Side-chain changes in a minibinder against a plant BAH domain protein

The target is a BAH domain-containing protein from Kalanchoe fedtschenkoi.

Target sequence: MARRNNAAASSRQVLESLTISYDSININIKVGDDILLKPPRGLAPYVAKVTELTTDCKRGKNNNVQIRGQWYYRPEDAKGGRRSFHGKNELFLSNHVDTQSPESVEGKCKVHTFEEYLELDEVEDTDYFYRLKYDPITQGFDPDRLEV

Starting binder: QKYTFSPEALRRLAISFVLLFLKERAREYSEEDILEILEEIIQDLLNEADEFIDNIFGIYMSEEELEELKEFMREFFENLLEIARRLKAEESQ

Structure prediction before any mutation:
């Protein structure tokens, strides 16, 4: 009797969540979370919003897990560089989407809208915000609307 | 729908620079220190307003439209600077 493993093995499945270990700490990642990714030596972590989690799930075990992320840019990495009107924890939301390995993740953060950021009682080192959108191809900015 | 900037939206954007500074710096400085440097920060924003407008809006607008935004932003920061100077003077009384 032939098994239908080949058809199922060729399909990627969507995950609701993923738990990874970094420095003996478990990190639970869901779509919509903001994550910190390992940078080149001496640089600040990269930041991305998780848009999709996928796997080649076989017999209930995750295999070849992929994290699709929407990139945030630091002012230092965008056209014009960091300027005096940029916040310390300011990021630009970009339209750049990429796929990352779970091994690249080193933590979670929270990227707020500007209004959410202003409402925080205490700002942690992992609280970021954006008020501008950035296209790394055109190197153009599109300000986020403050009137919601 | 097409992207549109109203004078009110531009005022909110300009105010956002001051609000951001206050939000981020209030936790690093005493309240007294924040008031002493407020004028300096608004002056820095005023000095960079033209470049900010170019960087953000330059690919979307004509030079004439950009100049109108620059004049608006400069006037807005000049008004904030005057307010900051009044606040410093009132603190000294």
């Amino acid at each position: 009797m032939a098994r239908r493993n080949n058809a199922a093995a060729s399909s990627r499945q969507v995950l609701e969540s993923l738990t990874i270990s970094y420095d003996s700490i478990n990190i639970n990642i869901k779509v919509g979370d903001d994550i910190l990714l390992k940078p080149p030596r001496g640089l600040a972590p990269y930041v991305a919003k998780v848009t999709e989690l996928t796997t080649d799930c076989k017999r209930g075990k995750n295999n070849n897990v992929q994290i699709r992320g929407q990139w945030y840019y630091r002012p230092e990495d965008a056209k014009g560089g960091r300027r005096s009107f940029h916040g310390k924890n300011e990021l630009f939301l970009s339209n750049h989407v990429d796929t990352q390995s779970p091994e690249s993740v080193e933590g979670k953060c929270k990227v707020h809208t500007f209004e959410e950021y202003l409402e925080l009682d205490e700002v942690e080192d992992t609280d970021y915000f954006y008020r501008l959108k950035y296209d790394p191809i055109t190197q153009g900015f599109d300000p986020d609307r403050l009137e919601v | 729908q097409k992207y549109t900037f109203s004078p009110e939206a531009l005022r909110r954007l300009a105010i956002s620079f001051v609000l951001l500074f206050l939000k981020e710096r209030a936790r690093e400085y005493s309240e007294e220190d924040i008031l002493e440097i407020l004028e300096e920060i608004i002056q820095d924003l005023l000095n960079e307003a033209d470049e900010f407008i170019d960087n953000i809006f330059g690919i979307y607008m004509s030079e004439e439209e950009l100049e109108e935004l620059k004049e608006f932003m400069r006037e807005f920061f000049e008004n904030l600077l005057e307010i900051a100077r009044r606040l410093k003077a009132e603190e000294s009384q």

Every structure and binding outcome here is a prediction, with no experimental measurement behind it.

Does changing F to V at position 17, where the binder's first helix rests against target F85 and R131, strengthen binding? No, predicted binding stays about the same, and the starting design remains the incumbent, the best so far. Valine only grazes those residues and the binder shifts its pose, so an aromatic ring seems optional here.

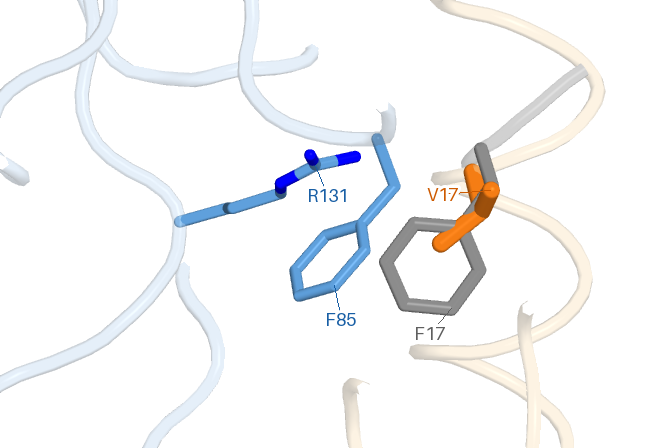
F to V at position 17 beside target F85 and R131, with the old side chain gray, the new one orange and target residues blue. Here and below, any dashes link polar atoms that lie close in one sampled model; the text follows the consensus of the predictions, so the two can differ.

Binder N55, on the second helix, just brushes target F141. Does N to Y at position 55 weaken binding? No, it greatly strengthens predicted binding, and this mutant becomes the incumbent. Tyrosine nestles among target R83, F85, H86 and F141 and hydrogen-bonds to H86. Its broad ring probably fills a largely aromatic hollow that asparagine leaves open.

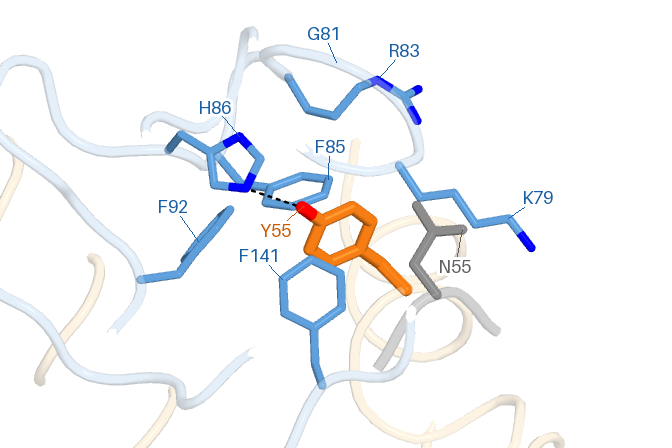
N to Y at position 55, among target R83, F85, H86 and F141.

Is Y to K at position 55, replacing that ring between target F85 and F141, worth making? Probably not; binding is predicted to fall sharply. The mutant has no reliable modelled placement, but a flexible, charged chain is plausibly a poor fit among aromatic rings and beside the target's positive R83.

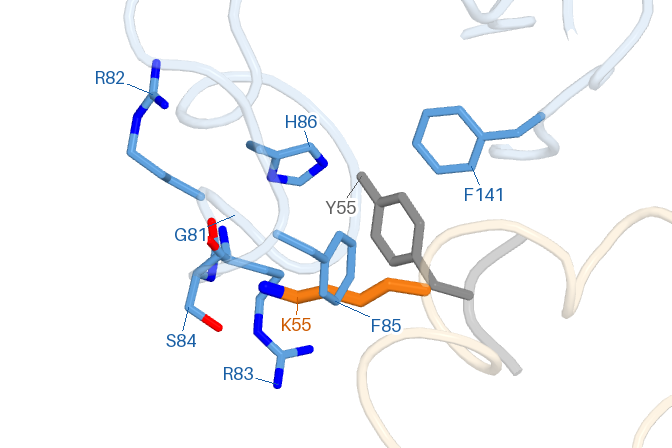
Y to K at position 55, overlaid on the incumbent's pose near target R83, F85 and F141.

In the incumbent, first-helix R12 has no lasting hold on the target. Would skipping R to Y at position 12 mean missing a better binder? No, it is expected to bind about the same and is set aside. Tyrosine gains a hydrogen bond to target E115, which may do little more than replace one to water.

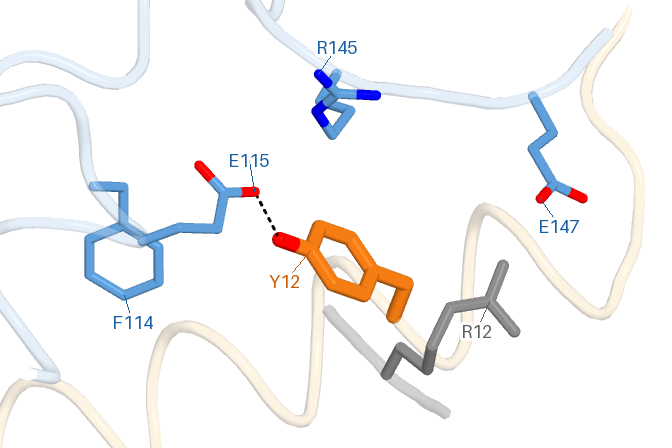
R to Y at position 12, near target F114 and E115.

Binder Y3, in a loop, touches target P143, while Y55 occupies its hollow and second-helix Y60 meets target F141 and P143. What comes of combining Y to A at position 3, Y to F at position 55 and Y to D at position 60? Predicted binding is impaired. A3 and D60 lose contact, including Y60's hydrogen bond to the target's F141 backbone. F55 keeps its aromatic neighbours but loses target R83 and the hydrogen bond to H86. Any of these losses could contribute.

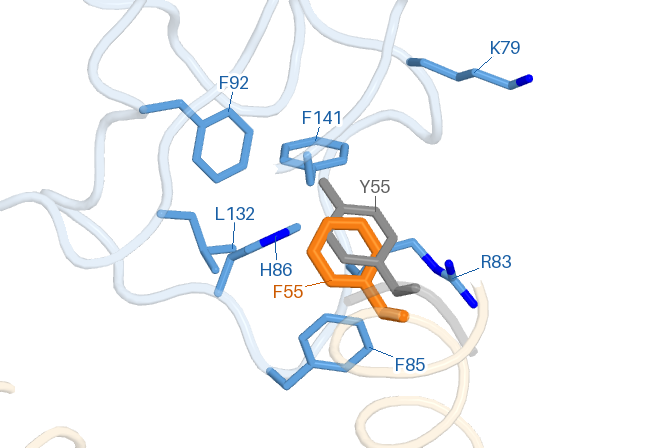
Y to F at position 55, among target F85, H86 and F141.

Binder R12 lacks a steady partner, first-helix R27 grazes target V123, and second-helix F52 leans on target F85. Do R to H at position 12, R to V at position 27 and F to Y at position 52 strengthen binding? No, modelled binding is similar, so the incumbent stays. H12 reaches target V148, V27 holds nothing, and Y52 still meets target F85, suggesting that either ring can serve.

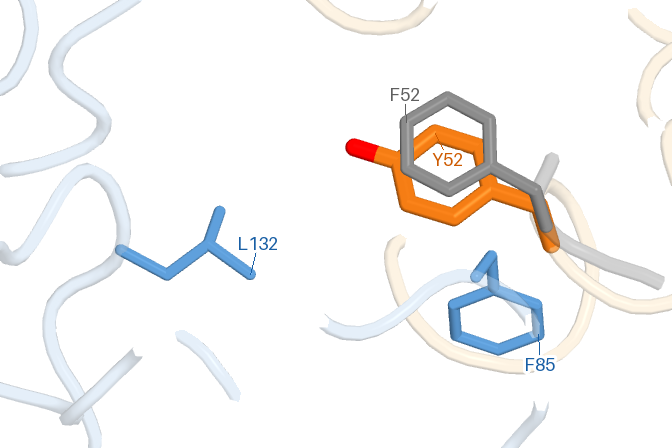
F to Y at position 52, near target F85 and L132.

The binder's first-helix E24 lies against target G87 and K88 and hydrogen-bonds to the K88 backbone. Does E to S at position 24 weaken binding? Yes, it is predicted to. Serine keeps no steady contact, probably because it is too short to reach this target loop.

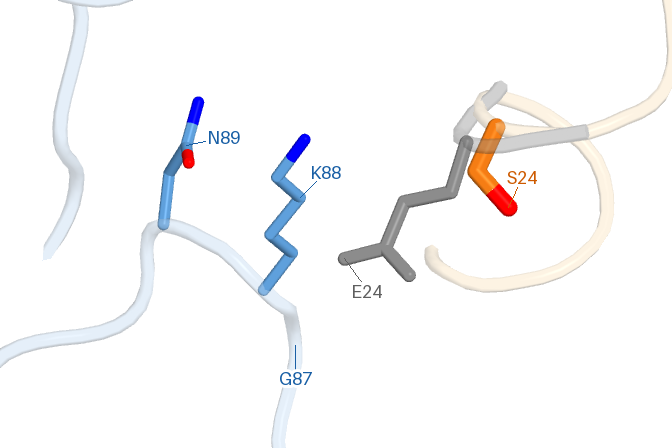
E to S at position 24, beside target G87, K88 and N89.

On the binder's first helix, A9 is unengaged, while K23 lies along target Y117 and L118 and hydrogen-bonds to the backbone of L118 and L120. Second-helix E51 touches target F85 and forms a salt bridge with R83. Are A to M at position 9, K to I at position 23 and E to W at position 51 worthwhile? Probably not; a large loss of binding is predicted. M9 skims target L146, I23 keeps only L118, and W51 meets G80, R83 and F85. The added nonpolar surface apparently cannot repay the lost hydrogen bonds and salt bridge, though no single change can be blamed.

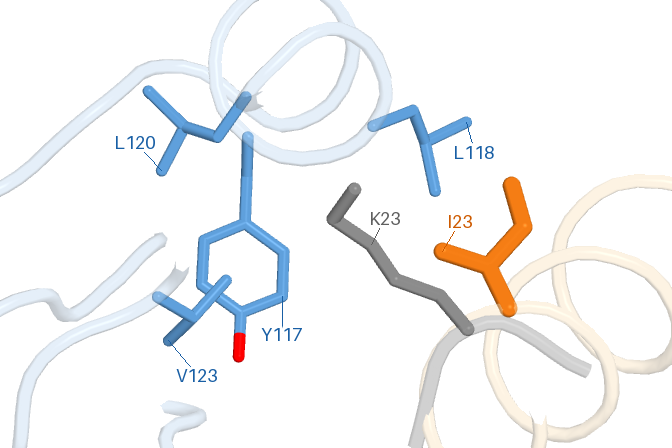
K to I at position 23, near target Y117, L118 and L120.

Would passing over F to E at position 17, where the ring meets target F85 and R131, mean missing a better binder? No, computed binding declines steeply. Glutamate forms salt bridges with target R131 and R145, but the pose shifts, and binder K23 and Y60 each lose an interaction. Since valine is tolerated despite also shifting the pose, the likelier problem is placing a charge where a nonpolar group sat.

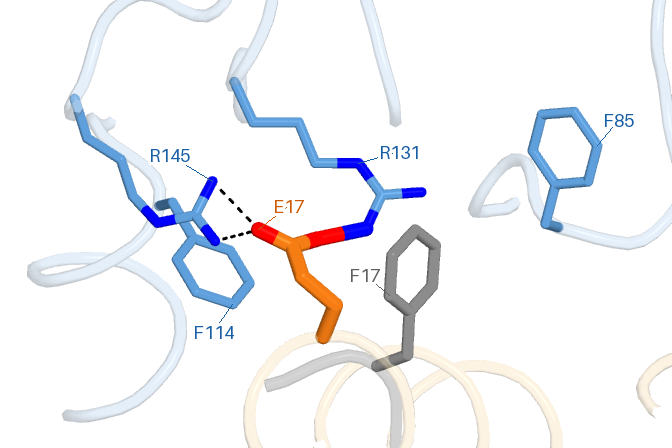
F to E at position 17, near target F85, R131 and R145.

Binder L20, on the first helix, sits against target G87, F114 and F129, while K23 holds the target's backbone and E51 pairs with its R83. How does binding fare with L to R at position 20, K to I at position 23 and E to S at position 51? It is severely impaired in the prediction. R20 hydrogen-bonds to the backbone of target F85 and H86 but brings positive charge close to R131. I23 loses the backbone bonds and S51 the salt bridge, so repulsion and lost anchors may both matter.

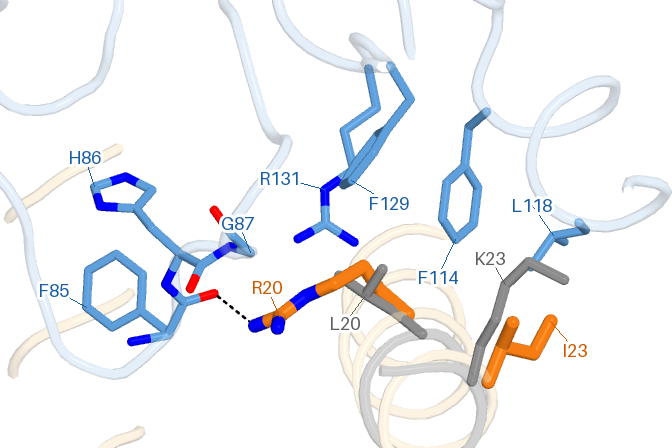
L to R at position 20 and K to I at position 23, with target F114, L118, F129 and R131.

Binder R12 is unengaged, neighbouring L13 brushes target L146, and second-helix E48 hydrogen-bonds to target S84. Do R to V at position 12, L to A at position 13 and E to D at position 48 strengthen binding? No, predicted binding gets weaker. V12 gains target L146 and V148, A13 still brushes L146, and D48 keeps the bond, so the contacts do not explain the decline.

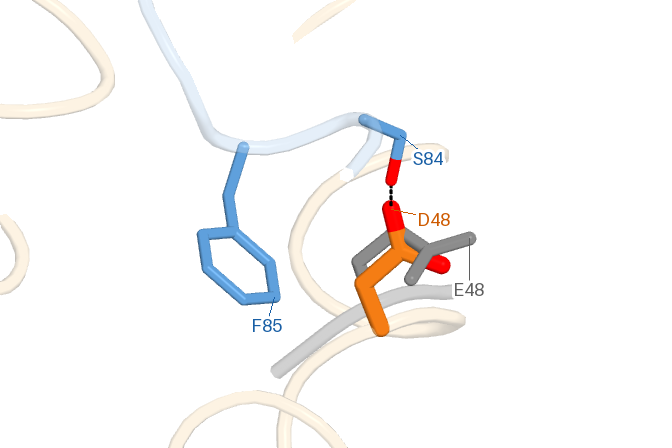
E to D at position 48, beside target S84 and F85.

Does E to H at position 48, replacing that partner of target S84 on its own, weaken binding? No, modelled binding looks unaffected, and the incumbent stands. Histidine rests against S84 and preserves the hydrogen bond, suggesting that negative charge is unnecessary here.

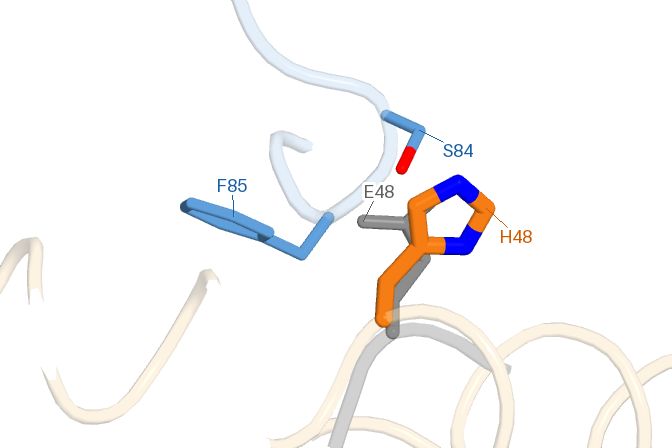
E to H at position 48, beside target S84 and F85.

Is K to G at position 23, where lysine engages target Y117, L118 and L120, worth trying? Probably not; predicted binding is far worse, with no dependable bound arrangement. Glycine has no side chain to reach the target and may also loosen the helix.

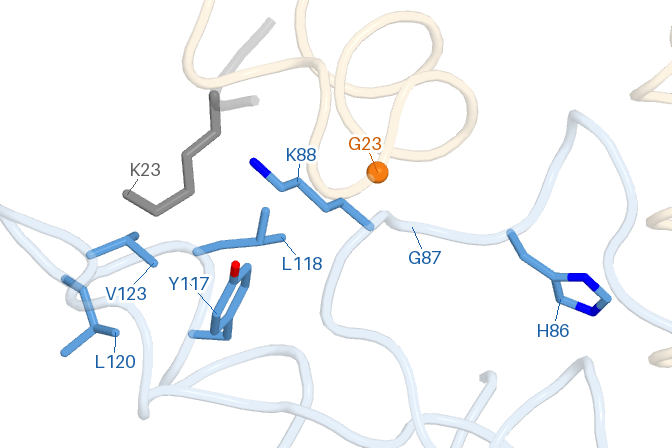
K to G at position 23, overlaid on the incumbent's pose near target Y117, L118 and L120.

Along the binder's first helix, S16 and L20 both touch target F114, and F21 meets target F85 and H86. Would dropping the mutant with S to T at position 16, L to K at position 20 and F to R at position 21 forfeit a better binder? No, computed binding falls heavily, and the mutant's placement is uncertain. Charging two nonpolar contacts is a plausible cause, though the changes are not tested separately.

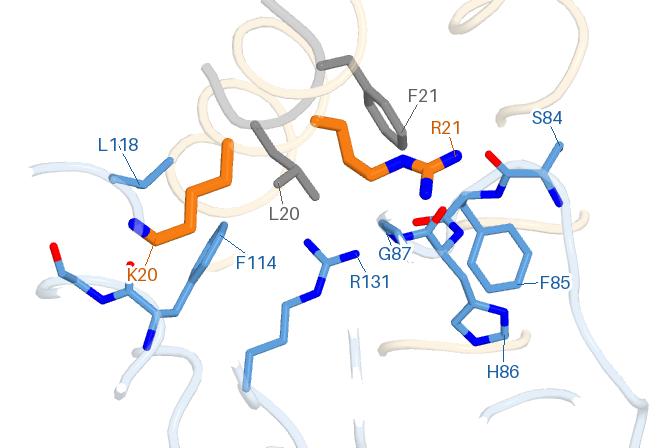
L to K at position 20 and F to R at position 21, overlaid on the incumbent's pose near target F85, H86 and F114.

Binder A9 has no steady contact, E48 bonds to target S84, and second-helix I59 scarcely reaches target G140. What is the outcome of A to T at position 9, E to Q at position 48 and I to V at position 59? Predicted binding improves, and this mutant becomes the incumbent. T9 skims target P143, D144 and L146, Q48 keeps its bond, and V59 settles against G140. Binder F5, Y55 and Y60 also gain contact with target P143, F92 and G140, respectively. A snugger overall fit may be responsible, but the credit belongs to the set.

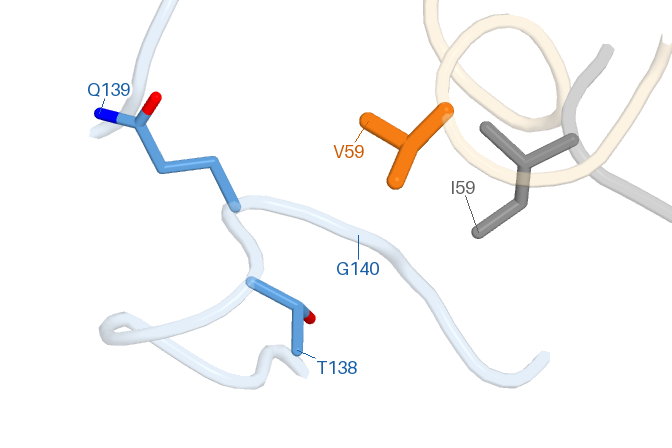
I to V at position 59, near target T138, Q139 and G140.

In this incumbent, R12 grazes target L146, while Y3 and the binder's own K88, on its third helix, have no lasting target contact. Do Y to A at position 3, R to N at position 12 and K to R at position 88 strengthen binding? No, predicted binding stays about level, and the changes are not kept. None of the new residues holds the target, so probably little is gained or lost.

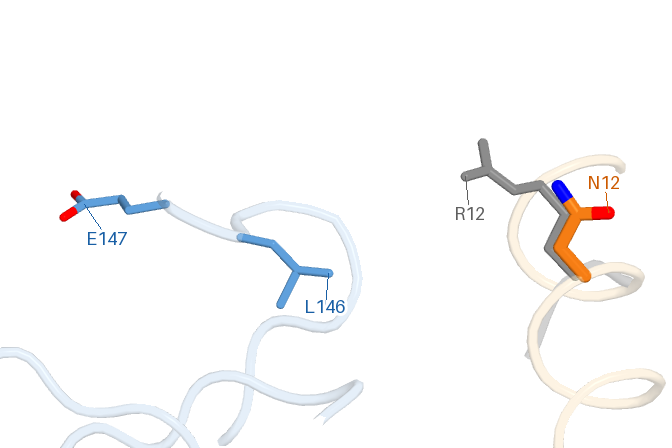
R to N at position 12, near target L146 and E147.

The best design overall carries N to Y at position 55, A to T at position 9, E to Q at position 48 and I to V at position 59. It is predicted to bind far better than the start, with a confidently modelled interface.

Final binder: QKYTFSPETLRRLAISFVLLFLKERAREYSEEDILEILEEIIQDLLNQADEFIDYIFGVYMSEEELEELKEFMREFFENLLEIARRLKAEESQ

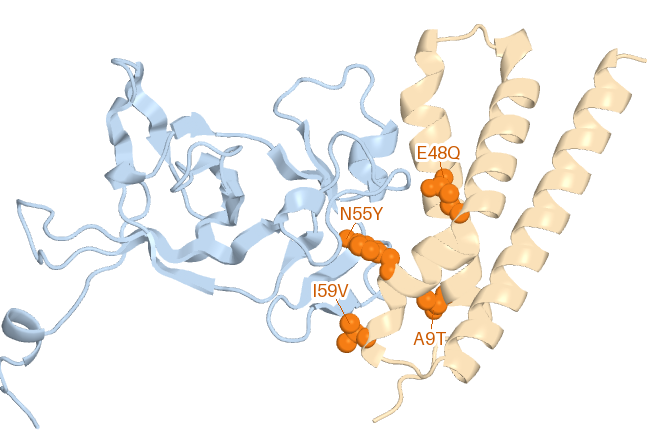
The final complex, with the target pale blue, the binder pale orange and side chains that differ from the start as orange spheres.

For this target, the predictions favor tyrosine at binder position 55, lodged among target F85, H86 and F141. Around it, they support rings at 52 and 60, glutamate at 51 facing target R83, and a hydrogen-bonding residue at 48, though much of that evidence comes from combined changes. Binder T9, Q48 and V59 are favored as a group. On the first helix, they favor nonpolar residues at 17, 20 and 21, plus K23 and E24, whose long polar side chains reach the target's backbone. Position 12 appears permissive. They argue against shortening 23 or 24, and against glutamate at 17, lysine at 55 and probably positive charge at 20, even where a charge brings new polar contacts.